Substitutions in a helical minibinder against RsfS

The target is the ribosomal silencing factor RsfS from the Cyanobacteriota/Melainabacteria group. The binding site spans its N-terminal helix, exposed strands and loops, and an aromatic-rich helical stretch near its C-terminus.

Target sequence: MENREKLADLEKAEGESLREQRDTSDARLAAYAAANACEEKKAKSVVVLDVSKVTLLADYFVIAGAESAAQVRAIVDNVDDKLRGLGSKPKSIEGKGEGRWVLLDFGHVIVHVLQEKERSFYKIEQFWNHALIVDRQDWVQD

Starting binder sequence: GPEEEIQALRLEIIALQDEIDDNKDVQIPIIVAYPEDRQAVKDSEEKNEEVYENQKESFQAVEDVMVEKQKEIDEKRERIKELKKQL

Computed backbone of the complex, before any changes:
């Protein structure tokens, strides 16, 4: 039964497009919304990474810093709320109980919210230093 | 015939896509590294670097499996395109 739906989806894709590159527009809009939600809660140094060409895991990462566990929770709650408003529900949220480093997995978008001391210590941006950094001017809402 | 081979290839693609999705679920915990592991090496820069490098290696090992499966999918998609020309 589930395979029948997947088969129909594959057959439809085969007939509709000769493009082999996946459309990432929905992921991009969700990543941008997440980044703006972080800034609404005064997150530090918000970065959007396009990882679609360097990993199969996701299309975008959003990384945001905070000065306290309370701020981490506020940022996480706002990101969750905003993306649910766009129809995106997290597959999982890791680390929320401690407030040091929280990961929200939305599938093609992964959001990291962590305290600044954790951010510099655990080198998360260095892990992805080969990804394309999306210019802030492309995602910021005025 | 070609139609039966196309359907078999589609089923194989679905299975490979499911395997890739399962591996994404393995990659997520690697990225986060549980707080206990990070705390245990917090006071040693050398041990912290070792944990970081082990994370990269573990993540890449899973990524390499996913990439191999994606290549299989791409080959099967090309085979489907060729078979459709016979119809």
């Amino acid at each position: 039964m589930e395979n029948r739906e997947k088969l129909a989806d594959l057959e439809k894709a085969e007939g509709e497009s000769l493009r082999e590159q996946r459309d990432t527009s929905d992921a991009r809009l969700a990543a941008y919304a997440a980044a703006n939600a972080c800034e609404e809660k005064k997150a530090k140094s918000v970065v959007v990474l396009d990882v679609s060409k360097v990993t199969l895991l996701a299309d975008y990462f959003v990384i945001a810093g905070a000065e306290s566990a309370a701020q981490v929770r506020a940022i996480v709650d706002n990101v969750d709320d905003k993306l649910r408003g766009l129809g995106s529900k997290p597959k999982s949220i890791e680390g929320k109980g401690e407030g040091r480093w929280v990961l929200l997995d939305f599938g093609h978008v992964i959001v990291h919210v962590l305290q600044e001391k954790e951010r510099s210590f655990y080198k998360i941006e260095q892990f992805w230093n080969h990804a394309l950094i999306v210019d802030r001017q492309d995602w910021v809402q005025d | 015939g070609p139609e039966e081979e196309i359907q078999a290839l589609r089923l194989e693609i679905i299975a490979l896509q499911d395997e890739i999705d399962d591996n994404k679920d393995v990659q997520i915990p690697i990225i986060v590294a549980y707080p206990e592991d990070r705390q245990a090496v917090k006071d040693s820069e050398e041990k912290n670097e070792e944990v970081y490098e082990n994370q990269k290696e573990s993540f890449q090992a899973v990524e390499d499996v996913m990439v191999e499966k994606q290549k299989e999918i791409d080959e099967k998609r090309e085979r489907i395109k060729e078979l459709k020309k016979q119809l």

The binder has 87 residues, arranged in two long helices joined by a loop. None of the binders here has been made or assayed, and all structures and binding effects are computed. Each trial alters the incumbent, meaning the best design so far, and is compared with it. Substitutions are always in the binder.

1. On the matter of Y52F with E63D, predicted binding suffers greatly. Both sites lie in helix 2. In the incumbent, Y52 rests against target K123 and F127 and hydrogen-bonds to the F127 backbone, while E63 hydrogen-bonds to target T55 and the L56 backbone. The variant cannot be placed reliably on the target, and this trial alone cannot apportion the loss.

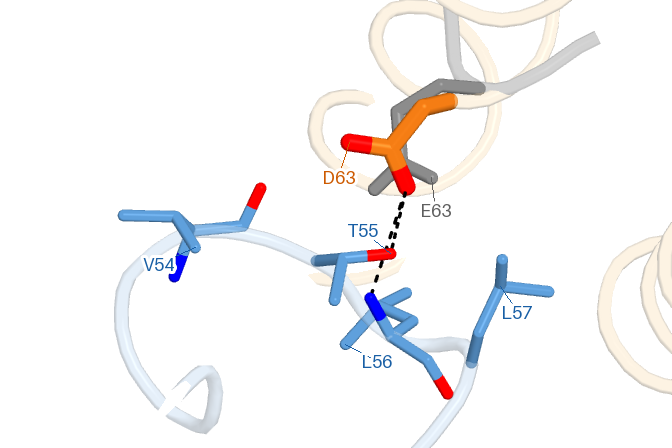
E63D beside target V54, T55, L56 and L57, with the old side chain in gray, the new one in orange and target residues in blue. These views use one predicted model apiece and draw its polar contacts as dashes; the text goes by what most predictions agree on, which may be fewer bonds.

2. Consequence of E63D alone: greatly weakened predicted binding, again without a dependable model of the complex. Aspartate keeps the charge but is shorter by a methylene, so it may reach the target loop at T55 and L56 less comfortably. This substitution is enough to account for the previous result.

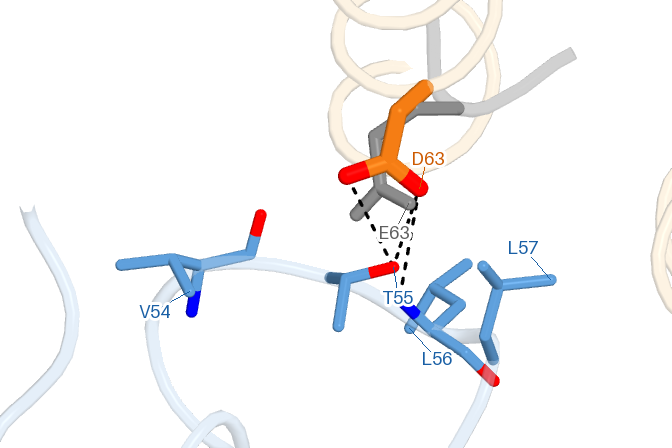
E63D with target residues V54 through L57.

3. When binding is assessed for R38M, the variant is predicted to bind far less strongly than the incumbent. R38, late in helix 1, lies against target Y122. Methionine offers a flexible, uncharged chain that is generally suited to aromatic neighbors, yet the variant's placement is uncertain and the contacts supply no explanation.

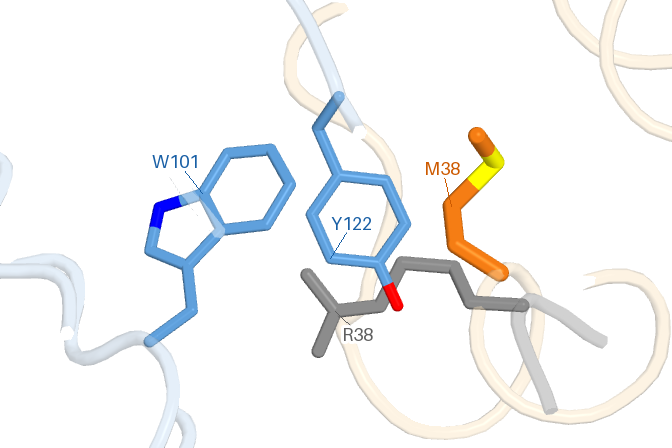
R38M near target W101 and Y122.

4. Under R77M, the modelled interface becomes much weaker. R77, in helix 2, has no persistent contact with the target, and the variant yields no trustworthy bound arrangement. No lost interaction explains this, although an indirect effect on the binder's helices or overall charge is possible.

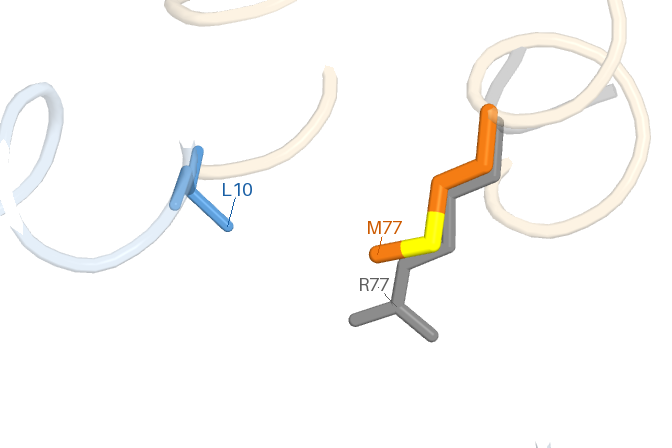
R77M near target L10, with the variant laid onto the earlier design's pose.

5. K24Q is predicted to be strongly unfavorable for binding. K24, in helix 1, lies against target L57, presumably through its hydrocarbon stem. Glutamine shortens that stem and removes the charge. Either change could matter, but the variant's position on the target is too uncertain to tell.

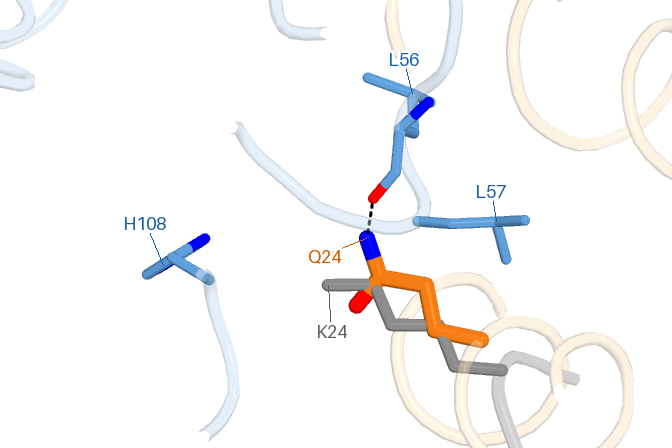
K24Q near target L56, L57 and H108.

6. Relative to the incumbent, D18Q with Q70I greatly weakens the predicted association. D18, in helix 1, forms a salt bridge with target K6 that neutral glutamine cannot reproduce. Q70, in helix 2, only grazes target L56. Loss of the ion pair is a plausible cause, but the substitutions are not separated and no reliable complex emerges.

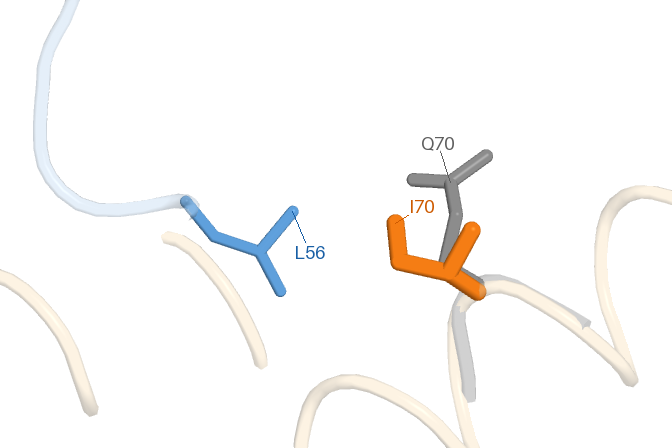
Q70I beside target L56.

7. On the matter of K24R with N48I, predicted binding suffers greatly. R24 keeps the contact with target L57, hydrogen-bonds to the L57 and G107 backbones and pairs with target D105, but it also comes near the like charge of target K91. In helix 2, I48 settles against target F121, which N48 only brushes. Repulsion may offset these gains, though the contacts do not clearly explain so large a loss.

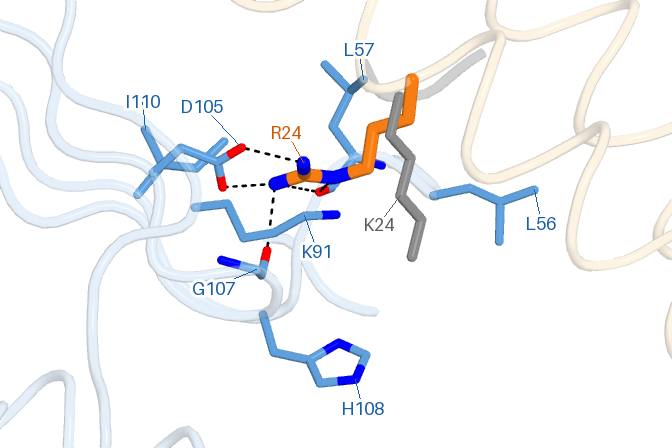
K24R among target L56, L57, K91, D105, G107, H108 and I110.

8. Consequence of N48Y with E78H: greatly weakened predicted binding. Y48 lies against target F121 and hydrogen-bonds to the backbones of F121 and Y122. Position 78, also in helix 2, has no lasting target contact with either side chain. The new contacts do not account for the decline. Both bulky replacements of N48 accompany losses, but each comes with a second substitution.

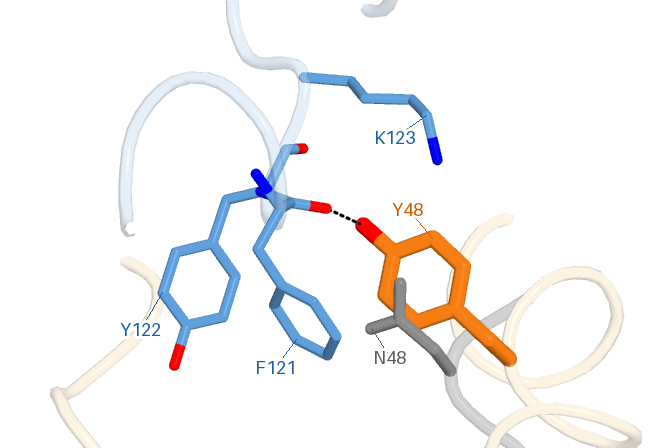
N48Y beside target F121, Y122 and K123.

9. When binding is assessed for E49I, the variant is predicted to bind far less strongly than the incumbent. E49, in helix 2, forms a salt bridge with target K123. Isoleucine cannot pair with lysine and puts a nonpolar group in a charged setting, which may be why no well-defined complex is obtained.

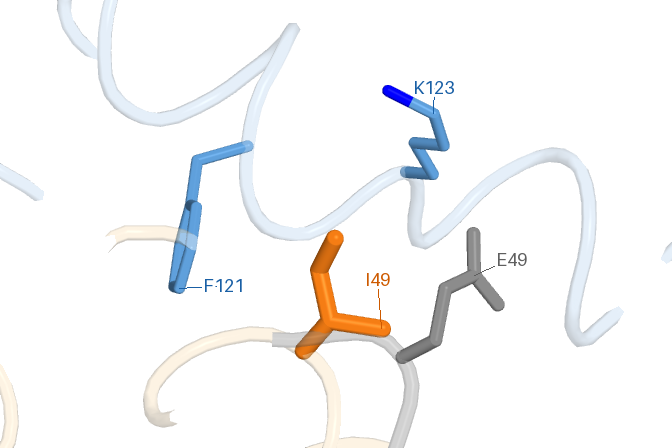
E49I near target F121 and K123.

10. Under P29K with R38E, the modelled interface becomes stronger. P29 has no steady partner, whereas K29 forms a salt bridge with target E94; removing proline may also make helix 1 more regular. E38 pairs with target R100, which arginine would tend to repel, and it touches target F121 and hydrogen-bonds to Y122. Binder I28, Y34 and V41 gain contacts with target I110, K96 and F121, respectively. This trial cannot divide the credit, and both substitutions are carried forward in the new incumbent.

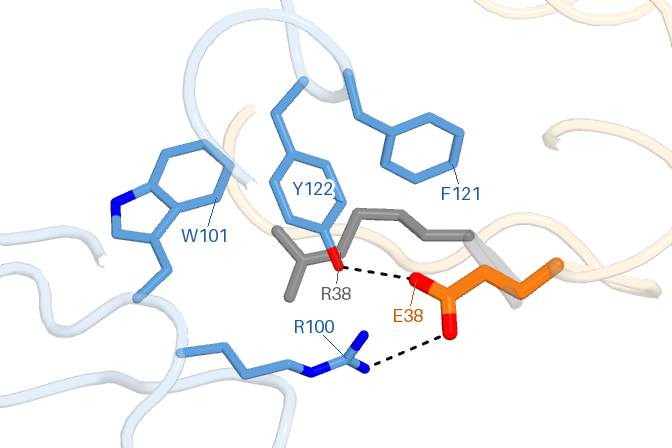
R38E with target R100, W101, F121 and Y122.

11. Y52F is predicted to be about neutral for binding. In the incumbent, Y52 hydrogen-bonds to the backbones of target Q126 and F127. Phenylalanine gives up those bonds but keeps the ring against target K123, Q126 and F127, suggesting that the ring matters more than the hydroxyl. The incumbent retains Y52.

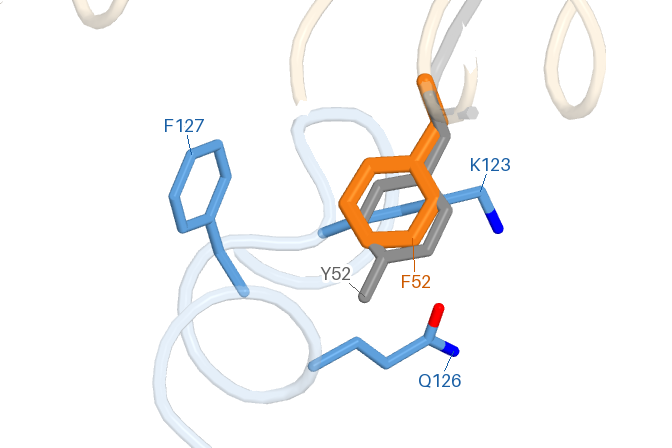
Y52F against target K123, Q126 and F127.

12. Relative to the incumbent, Y52F with Q55T leaves the predicted association essentially unaltered. F52 behaves as before, and the smaller T55 in helix 2 still touches target F127, as Q55 does. The salt bridge from binder D25 to target K91 disappears without evident cost. Neither substitution is kept.

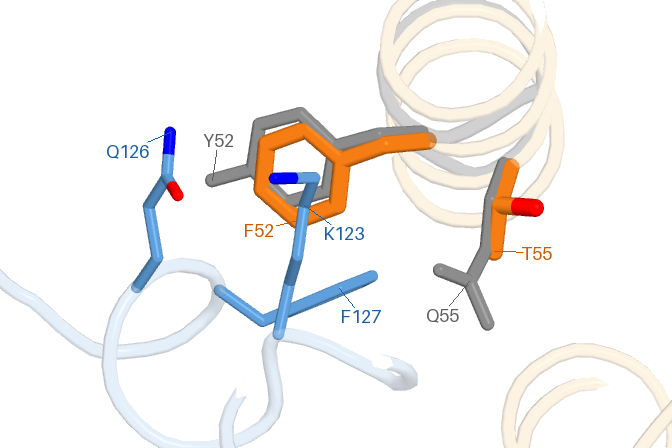
Y52F and Q55T with target K123, Q126 and F127.

13. On the matter of Q55T with E63D, predicted binding suffers. Binder T55 still meets target F127, and D63 retains the hydrogen bonds to target T55 and the L56 backbone. Elsewhere, binder D25 loses target K91, and contacts with target K96 and W101 shift from binder Y34 and I31 to P35. Because Q55T is tolerated in trial 12, E63D is the likelier cause; the shorter chain may make the same bonds only at some cost to the overall fit.

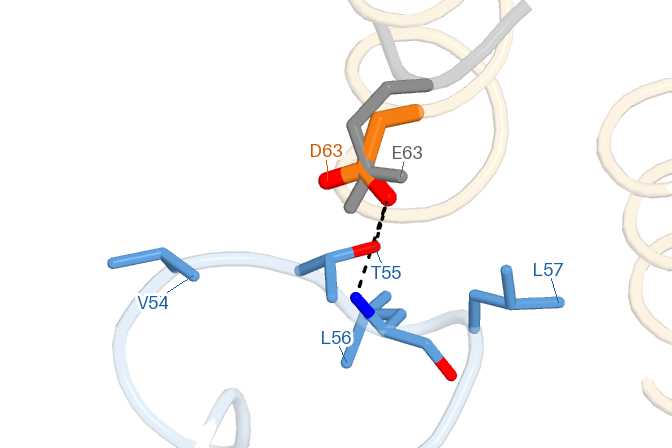
E63D alongside target V54, T55, L56 and L57.

14. Consequence of E49Q with R77E: greatly weakened predicted binding. In this incumbent, E49 only skims target K123, and R77 only skims target L10. The variant removes the first charge, reverses the second and has no dependable placement. Such light contacts explain little, although both positions also fare badly when altered singly in the starting design.

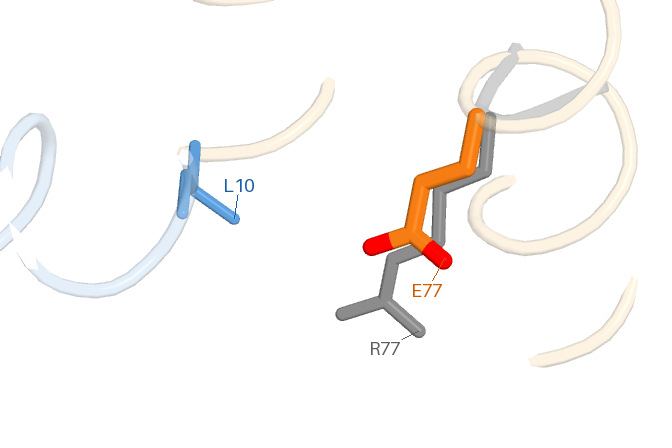
R77E near target L10, with the variant laid onto the earlier design's pose.

15. When binding is assessed for R10H with N48A, the variant is predicted to bind about as strongly as the incumbent. R10, in helix 1, forms salt bridges with target E11 and E14. H10 trades them for a hydrogen bond to E14 and lies against target L7, L10 and E11, while nearby nonpolar contacts rearrange, perhaps in compensation. A48 gives up only marginal contact with target F121 and K123. Neither substitution is kept.

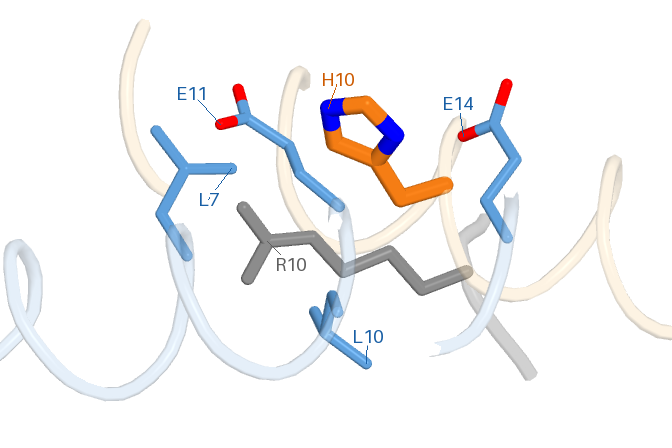
R10H with target L7, L10, E11 and E14.

16. Under E38M, the modelled interface becomes stronger. Methionine forfeits the salt bridge to target R100 and the hydrogen bond to Y122, and lies against both the F121 and Y122 rings. Binder I31 moves from target W101 to L103, P35 meets target W101, and Y34 hydrogen-bonds to the target Y122 backbone, while the contacts with target I110 and K96 lapse. The aromatic patch seems to suit methionine, but only in context: this variant differs from that of trial 3 solely by P29K, which may let helix 1 seat differently. It becomes the incumbent.

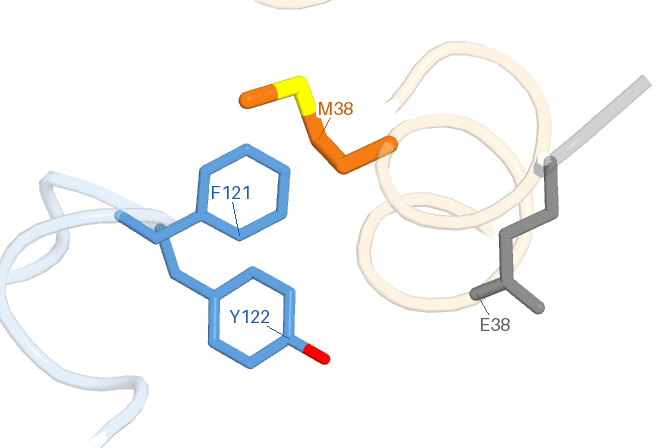
E38M against target F121 and Y122, with the old binder laid onto the new pose.

17. K24E with Y34Q is predicted to be strongly unfavorable for binding. E24 loses the contact with target L57. Y34, in helix 1, lies against target W101 and Y122 and hydrogen-bonds to the Y122 backbone, whereas Q34 touches target F127 instead, with the binder in a different pose. Losing the ring or reversing the charge at position 24 could each be responsible.

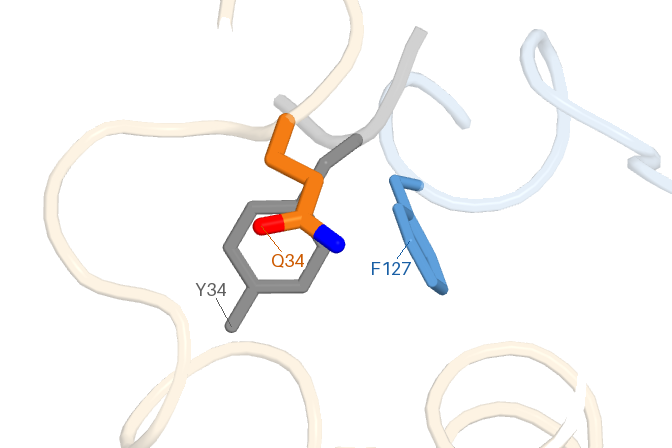
Y34Q near target F127, with the old binder laid onto the new pose.

The best design overall is that of trial 16, which differs from the start by P29K and R38M. It is predicted to bind far better than the starting design, and its interface is modelled with confidence.

Final binder sequence: GPEEEIQALRLEIIALQDEIDDNKDVQIKIIVAYPEDMQAVKDSEEKNEEVYENQKESFQAVEDVMVEKQKEIDEKRERIKELKKQL

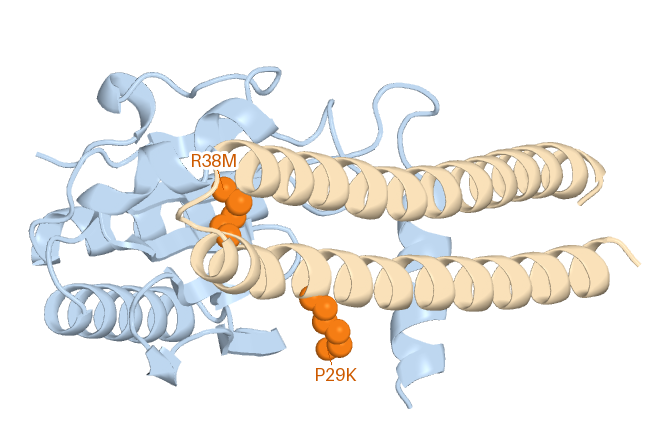
The whole final complex, with the target in pale blue, the binder in pale orange and the side chains that differ from the start as orange spheres.

The predictions favor a binder that covers the target's exposed nonpolar groups with rings and aliphatic chains. Binder Y34, P35 and M38 cover the patch formed by target W101, F121 and Y122, while Y52 and F59 meet target F127. Binder I28 and I31 lie on target L103, and L11, I13 and I14 engage the target's N-terminal helix around L7 and L10. Methionine is favored at position 38 only with lysine in place of proline at 29. The final model shows no steady salt bridge from K29 to target E94, so relief from proline may be the more important effect.

Among polar positions, the predictions favor glutamate over aspartate at 63, facing target T55 and L56, along with lysine at 24 beside target L57 and an acid at 49 facing target K123. R77 is best retained, for reasons the contacts leave unclear. Position 52 accepts either tyrosine or phenylalanine, and H10, A48 and T55 are tolerated in the pairs tried. On weaker evidence from paired substitutions, the changes to avoid are removing the acid at 18, losing the ring at 34 and adding bulk at 48. Extra contacts alone do not ensure stronger predicted binding to this target.